The target is large ribosomal subunit protein bL21 from unclassified Candidatus Saccharibacteria.

Target sequence: MADKTTKKAVIATGGKQYLVSEGETLLVELLTPAKDASFEALMVIDGDNVTVGAPIVEGVKVTADITEQVVKADKITAIRYKAKKRVHKTKGHRQRHTQIKITKIS

Starting nanobody sequence: QVQLQESGGGLVQAGGSLRLSCAVSGITDDNWYAYWYRQAPGKQRELVAIILSGGMTDYADSAKGRFTISRDNTKNTVYLQMDNLKPEDTAVYYCNAIWMGRQYWGQGTQVTVSS

Computed backbone of the complex, before any changes:
Amino acid sequence: MADKTTKKAVIATGGKQYLVSEGETLLVELLTPAKDASFEALMVIDGDNVTVGAPIVEGVKVTADITEQVVKADKITAIRYKAKKRVHKTKGHRQRHTQIKITKIS
Amino acid sequence: QVQLQESGGGLVQAGGSLRLSCAVSGITDDNWYAYWYRQAPGKQRELVAIILSGGMTDYADSAKGRFTISRDNTKNTVYLQMDNLKPEDTAVYYCNAIWMGRQYWGQGTQVTVSS
Repeated sequence: MADKTTKKAVIATGGKQYLVSEGETLLVELLTPAKDASFEALMVIDGDNVTVGAPIVEGVKVTADITEQVVKADKITAIRYKAKKRVHKTKGHRQRHTQIKITKIS
Repeated sequence: QVQLQESGGGLVQAGGSLRLSCAVSGITDDNWYAYWYRQAPGKQRELVAIILSGGMTDYADSAKGRFTISRDNTKNTVYLQMDNLKPEDTAVYYCNAIWMGRQYWGQGTQVTVSS
């Protein structure tokens, strides 16, 4: 991959938007169990070319492998909480996510 | 009737700072996202920065470390803080907002950086 510019896309899943590139690993809102996933692109950024969908960019798919179906939120943040008292305002460690790796933005 | 108003451009000496604003009126929720691009005379437009509805940002290599994109959802406004400006940053800067599957843009704001 000797491309001087990296193609990127904006995808939406679980009510959130993500800016993704090929080969990128990221956490998204929990997905239905599967080996892989495919998303429509809301926007494609190819160097200086920006294509915005109305509402999607037709002819473009973002594909990904599901590398870990369920990742608990506490796996991400739990290391920093050992010194704190158990009675606290933090309550957001029950969210579940899916880890995906972007395989292609076509 | 969504409208987008860019402001904050002007003339500045190299090494100086400017803050651009992009106010979006007529939208009714926070599920919008935006980007800045720029175009100098005789050049192709260049993406500068993007900010998503959840606050995730990304920058062109030319902007990293010098520019910061941010948003204020209470004002439906996107900002581009530009520090350590260089003559090569001279361009018309455009803000684009995307809401409900439609793109909105203003007429741009001129940034001129003198040596």

All structures and changes in binding described here come from computation, not measurement.

The first design combines Y33F in CDR1 with L52Q in CDR2, numbering sequentially along the chain. In the starting nanobody, Y33 rests against target Q17 and M43, and L52 against target V10, Q17, Y18 and L19. Relative to this parent, the pair makes the predicted interaction neither stronger nor weaker, and is not kept.

The binder shifts: F33 meets target V10, Q17 and L19, while Q52 touches only L19, hydrogen bonding to its backbone. New polar contacts may roughly offset the lost packing.

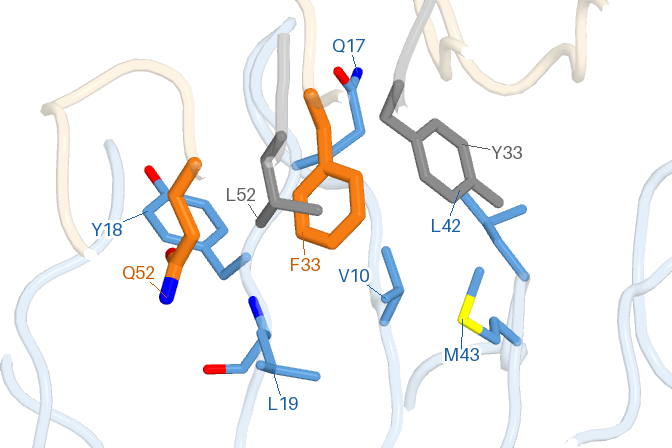
Y33F and L52Q, with old side chains in gray, new ones in orange, and target V10, Q17, Y18, L19, L42 and M43 in blue. These views use one predicted model apiece and draw its polar contacts as dashes; the text goes by what most predictions agree on, which may be fewer bonds.

The next design pairs Y33F with L52I, again replacing the tyrosine on target Q17 and M43 and the leucine on target V10 and Q17 through L19. This variant's predicted grip is tighter than before, and it becomes the parent.

I52 keeps the leucine's partners, and F33 adds target V10 and L42 to those of the tyrosine. A ring without a hydroxyl plausibly suits this largely nonpolar patch, although neither substitution is tested alone.

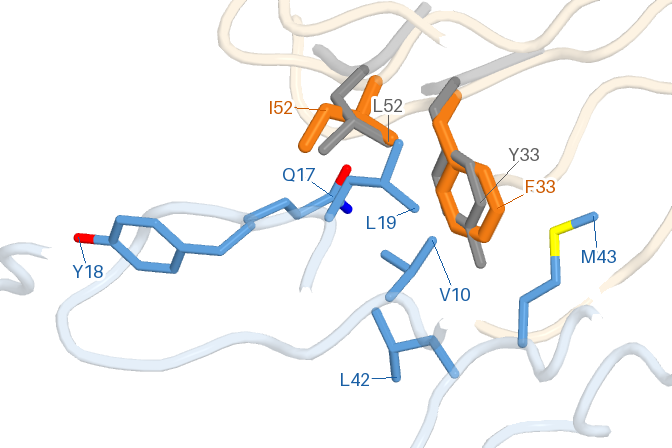
Y33F and L52I beside target V10, Q17, Y18, L19, L42 and M43.

I50V shortens a side chain lying on target M43, while G101L enlarges a CDR3 glycine that grazes target G53, A54 and P55. Should both be made, recognition of the target is predicted to deteriorate sharply, so the parent stays.

No reliable bound structure emerges. Leucine may crowd the target loop and valine may fall short of M43, but there are no contacts to confirm either idea.

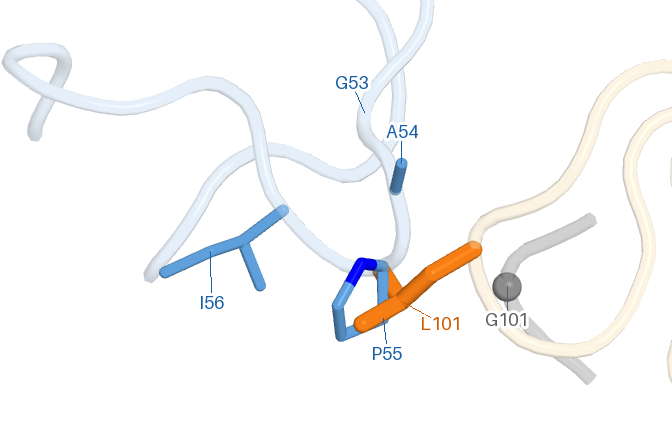
G101L overlaid on the parent's pose, near target G53, A54, P55 and I56.

Consider I50V with S53R and T57K, all in CDR2. In the parent, I50 touches target M43, S53 hydrogen bonds to target Q17 through backbone and side chain, and T57 brushes target L19. The combination is predicted to hurt binding badly and is dropped.

The complex cannot be modelled with confidence. Long, positively charged side chains may be hard to accommodate here, though their effect cannot be separated from that of I50V.

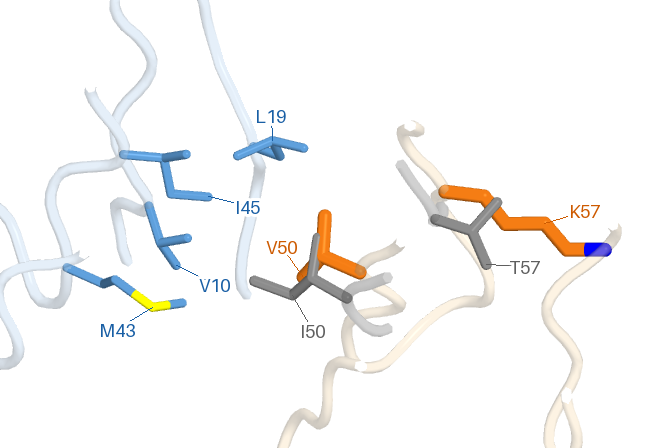
I50V and T57K with target V10, L19, M43 and I45.

Another design carries F33V, T57I and G101W. The parent's F33 sits against target V10, Q17, L42 and M43, while T57 skims target L19 and G101 skims the target's G53 to P55 loop. Checked in silico, this looks like a major downgrade, and the parent stands.

The binder finds no convincing placement. Removing a well-packed ring and adding a bulky one beside the loop could each be responsible.

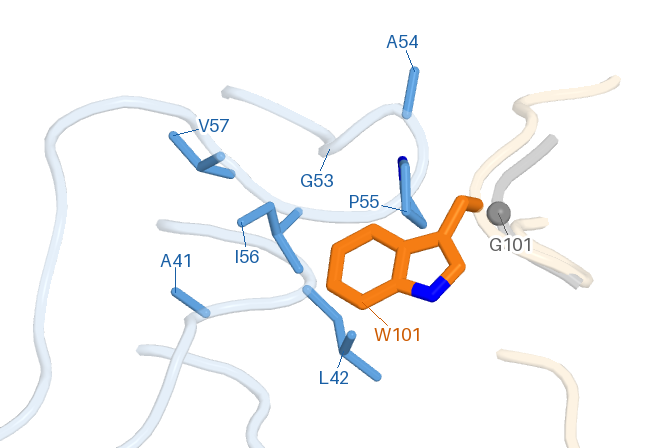
G101W overlaid on the parent's pose, among target residues including L42, G53, A54 and P55.

G101M changes only the glycine at the edge of target G53, A54 and P55. Relative to the parent, it makes the predicted interaction much weaker and is not retained.

M101 reaches target L42 and P55, and binder N31 gains a hydrogen bond to the backbone of target G15. However, binder I98 loses target V52, and binder I52 loses target Q17. A side chain at 101 seems to make its contacts at the expense of existing packing, or the loop may need glycine's flexibility.

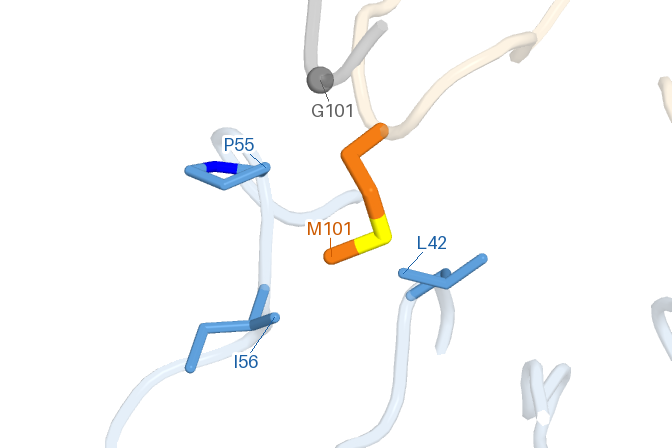
G101M beside target L42, P55 and I56.

Next come I52L and D58H. The parent's I52 covers target V10 and Q17 through L19, and its D58 forms a salt bridge with target K8. The variant's modelled grip is looser than before, so neither is adopted.

H58 lies against target K8 and I45 without a salt bridge. The pose shifts, leaving L52 with only target L19 and taking binder I98 and Q103 off target V52. Since leucine fits well in the starting design, the lost charge pair is the likelier cause.

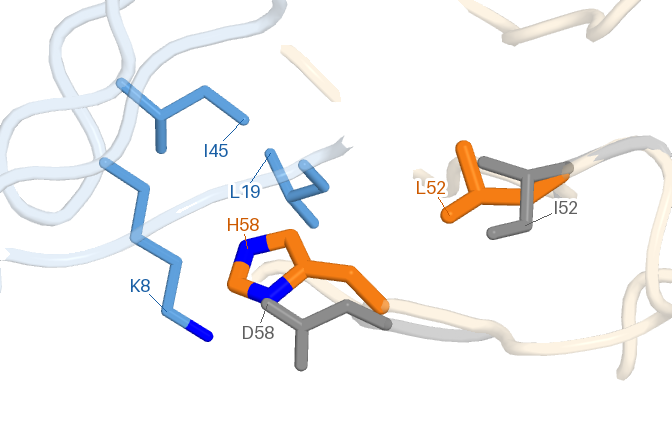
I52L and D58H with target K8, L19 and I45, the parent overlaid on the new pose.

F33M, I52V and I98R alter the ring on target V10, Q17, L42 and M43, the isoleucine on target V10 and Q17 through L19, and the CDR3 contact with target V52. Should all three be made, recognition is expected to deteriorate, and the parent is kept.

M33 retains only target V10, and the new valine loses target L19. R98 hydrogen bonds to the target backbone at L42, G53 and P55, but such polar gains apparently do not repay the reduced nonpolar packing.

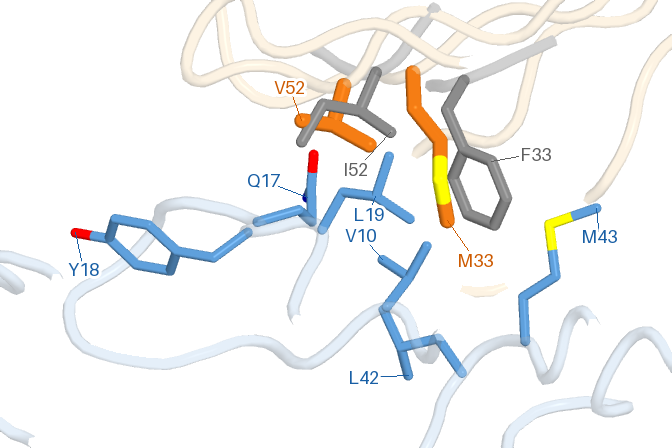
F33M and I52V with target V10, Q17, Y18, L19, L42 and M43.

Let's turn to Y59L, at a CDR2 position with no persistent target contact. It is predicted to help binding, and this design becomes the parent.

L59 only grazes target A2, so the contacts do not explain the gain. An indirect effect on neighboring binder residues is possible.

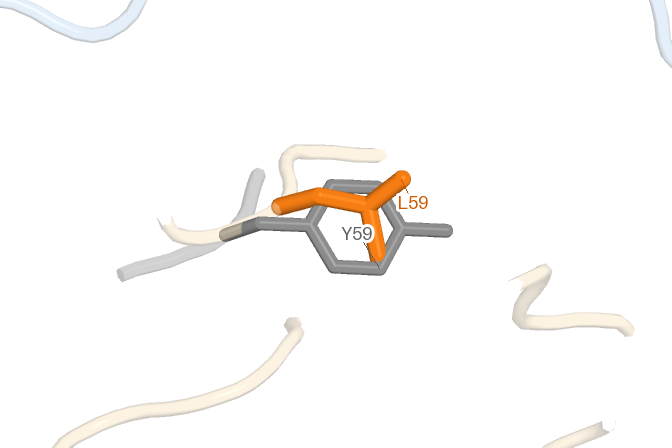
Y59L, with no target residue close enough to be drawn.

D30S changes a CDR1 residue that makes no lasting target contact, and S53A removes a hydroxyl that hydrogen bonds to target Q17. In silico, the pair looks like an upgrade, and both are carried forward.

A53 keeps its backbone hydrogen bond to target Q17 and now packs against that residue, while S30 still has no steady partner. The hydroxyl at 53 therefore appears dispensable, although either substitution could supply the gain.

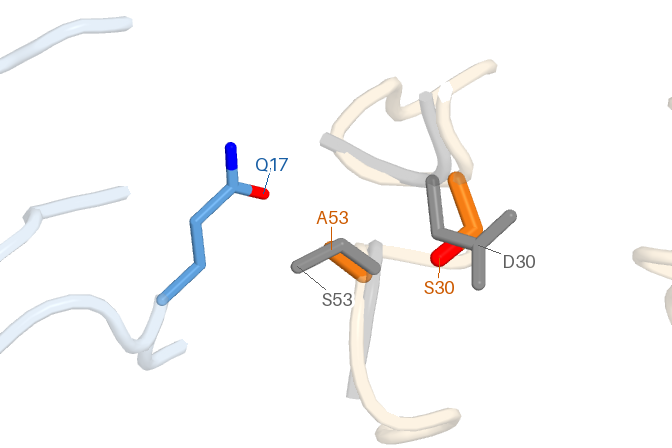
D30S and S53A with target Q17.

N31Y and Q103D replace a CDR1 asparagine that lightly touches target Q17 and a CDR3 glutamine resting on target V52. Relative to the parent, they make the predicted interaction far weaker and are discarded.

There is no dependable pose to inspect. A short, charged aspartate would be a poor partner for valine, and tyrosine may be too large at 31, but both explanations are conjecture.

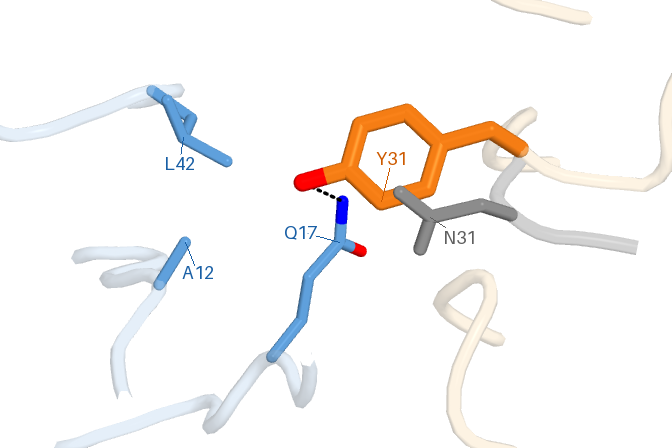
N31Y near target A12, Q17 and L42.

Y35R and I98F act on adjoining parts of the interface, where Y35 lies on target M43 and V50, and I98 on target V52. This variant's computed grip is far looser than before, leaving the parent in place.

Its bound arrangement is uncertain. Arginine would bring a charge onto a nonpolar surface, and phenylalanine may not fit the space that isoleucine occupies.

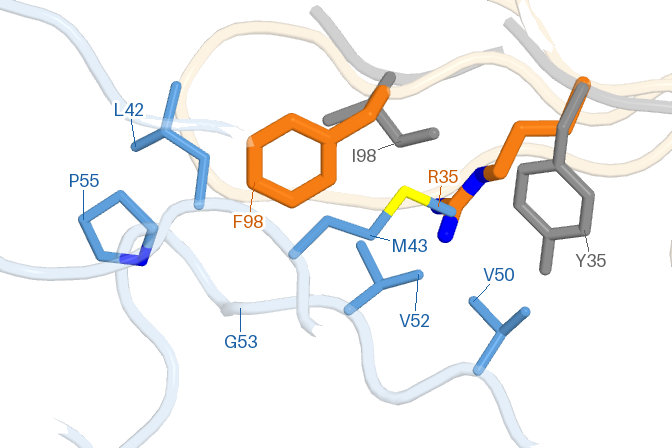
Y35R and I98F overlaid on the parent's pose, with target L42, M43, V50, V52, G53 and P55.

Y35G removes the ring from target M43 and V50, while D58T replaces the aspartate paired with target K8. Should these be made, recognition is predicted to deteriorate greatly, so neither is kept.

G35 makes no stable target contact, and T58 touches target K8 and L19 without pairing charges. Binder L47 also loses its backbone hydrogen bond to target D48. The missing ring and salt bridge probably both contribute.

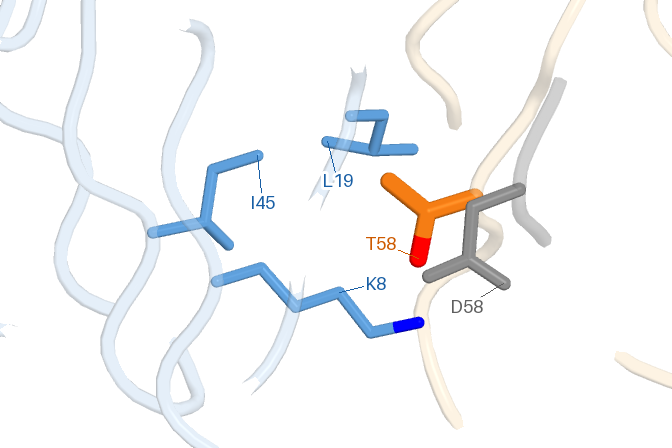
D58T beside target K8, L19 and I45.

Now take I50V, M56I and D58W. In the parent, these CDR2 positions contact target M43, L19 and K8, respectively. Together they are predicted to hurt binding severely, and the design is set aside.

No trustworthy complex results. Tryptophan cannot replace the salt bridge, and the other substitutions may loosen nonpolar packing, but their separate effects are unknown.

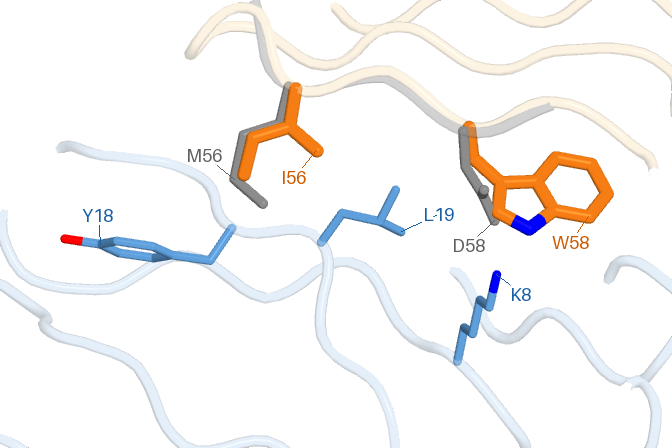
M56I and D58W overlaid on the parent's pose, near target K8, Y18 and L19.

M56I is next paired with G101A, changing the methionine on target L19 and the glycine bordering target G53, A54 and P55. Checked computationally, this looks like a large downgrade, and the parent remains.

Binder I56 only brushes target Q17 and L19, while A101 presses on target P55. Binder I52 loses its packing on target V10, as does A53 on target Q17. Isoleucine may lack methionine's reach, and even a methyl group at 101 may disturb the fit.

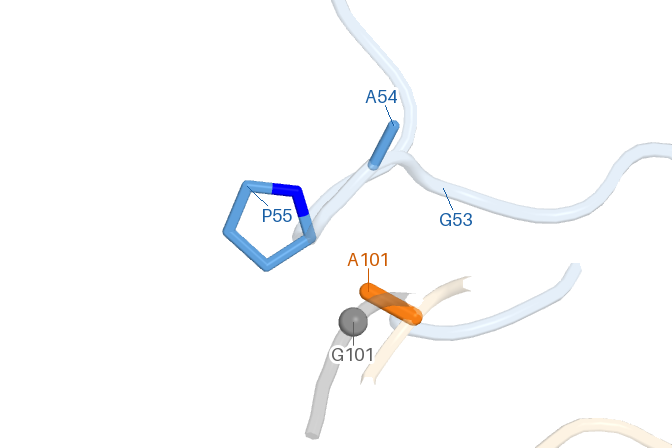
G101A beside target G53, A54 and P55.

N31S, Y35W and I52L change the asparagine grazing target Q17, the ring on target M43 and V50, and the isoleucine on target V10 and Q17 through L19. Relative to the parent, they make the predicted interaction stronger, and all three are kept.

S31 hydrogen bonds through its backbone to target Q17, while W35 and L52 retain their predecessors' partners. Binder R45 gains a hydrogen bond to the backbone of target V50, and D58 gains packing on target L19, though A53 no longer packs on Q17. The larger ring may cover its nonpolar patch more fully, but no single substitution can take the credit.

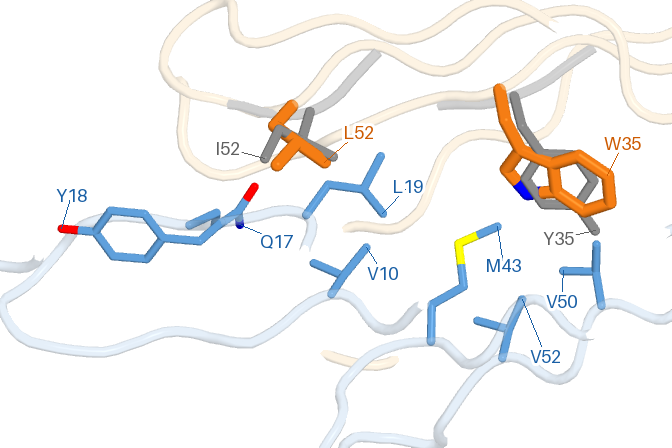
Y35W and I52L with target V10, Q17, Y18, L19, M43, V50 and V52.

This design is the best overall, with a confidently modelled interface and far better predicted binding than the start. It carries D30S, N31S, Y33F, Y35W, S53A and Y59L, with position 52 back at leucine.

Final sequence: QVQLQESGGGLVQAGGSLRLSCAVSGITDSSWFAWWYRQAPGKQRELVAIILAGGMTDLADSAKGRFTISRDNTKNTVYLQMDNLKPEDTAVYYCNAIWMGRQYWGQGTQVTVSS

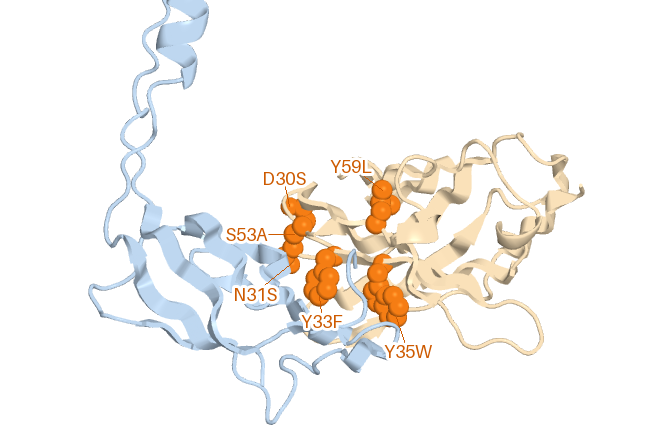
The final complex, with the target in pale blue, the binder in pale orange and side chains that differ from the start as orange spheres.

Against this target, the predictions favor a binder that covers the nonpolar strand surface formed by V10, L19, L42, M43, V50 and V52. On the binder, that means phenylalanine at 33, an aromatic ring at 35 and leucine or isoleucine at 52, supported by I50, M56, I98 and Q103. The favored polar contacts are the salt bridge from binder D58 to target K8 and backbone hydrogen bonds from small residues at 31 and 53 to target Q17. Leucine is preferred to tyrosine at 59, for reasons that remain unclear.

The predictions also favor keeping binder G101: every design that replaces it fares far worse, including one with no other change. Designs that shorten I50, remove the ring at 33 or 35, give up the charge at 58, or put a charge at 98 or 103 are disfavored too, though each of those substitutions is tested only alongside others. New contacts are seldom predicted to help when they cost the existing nonpolar packing.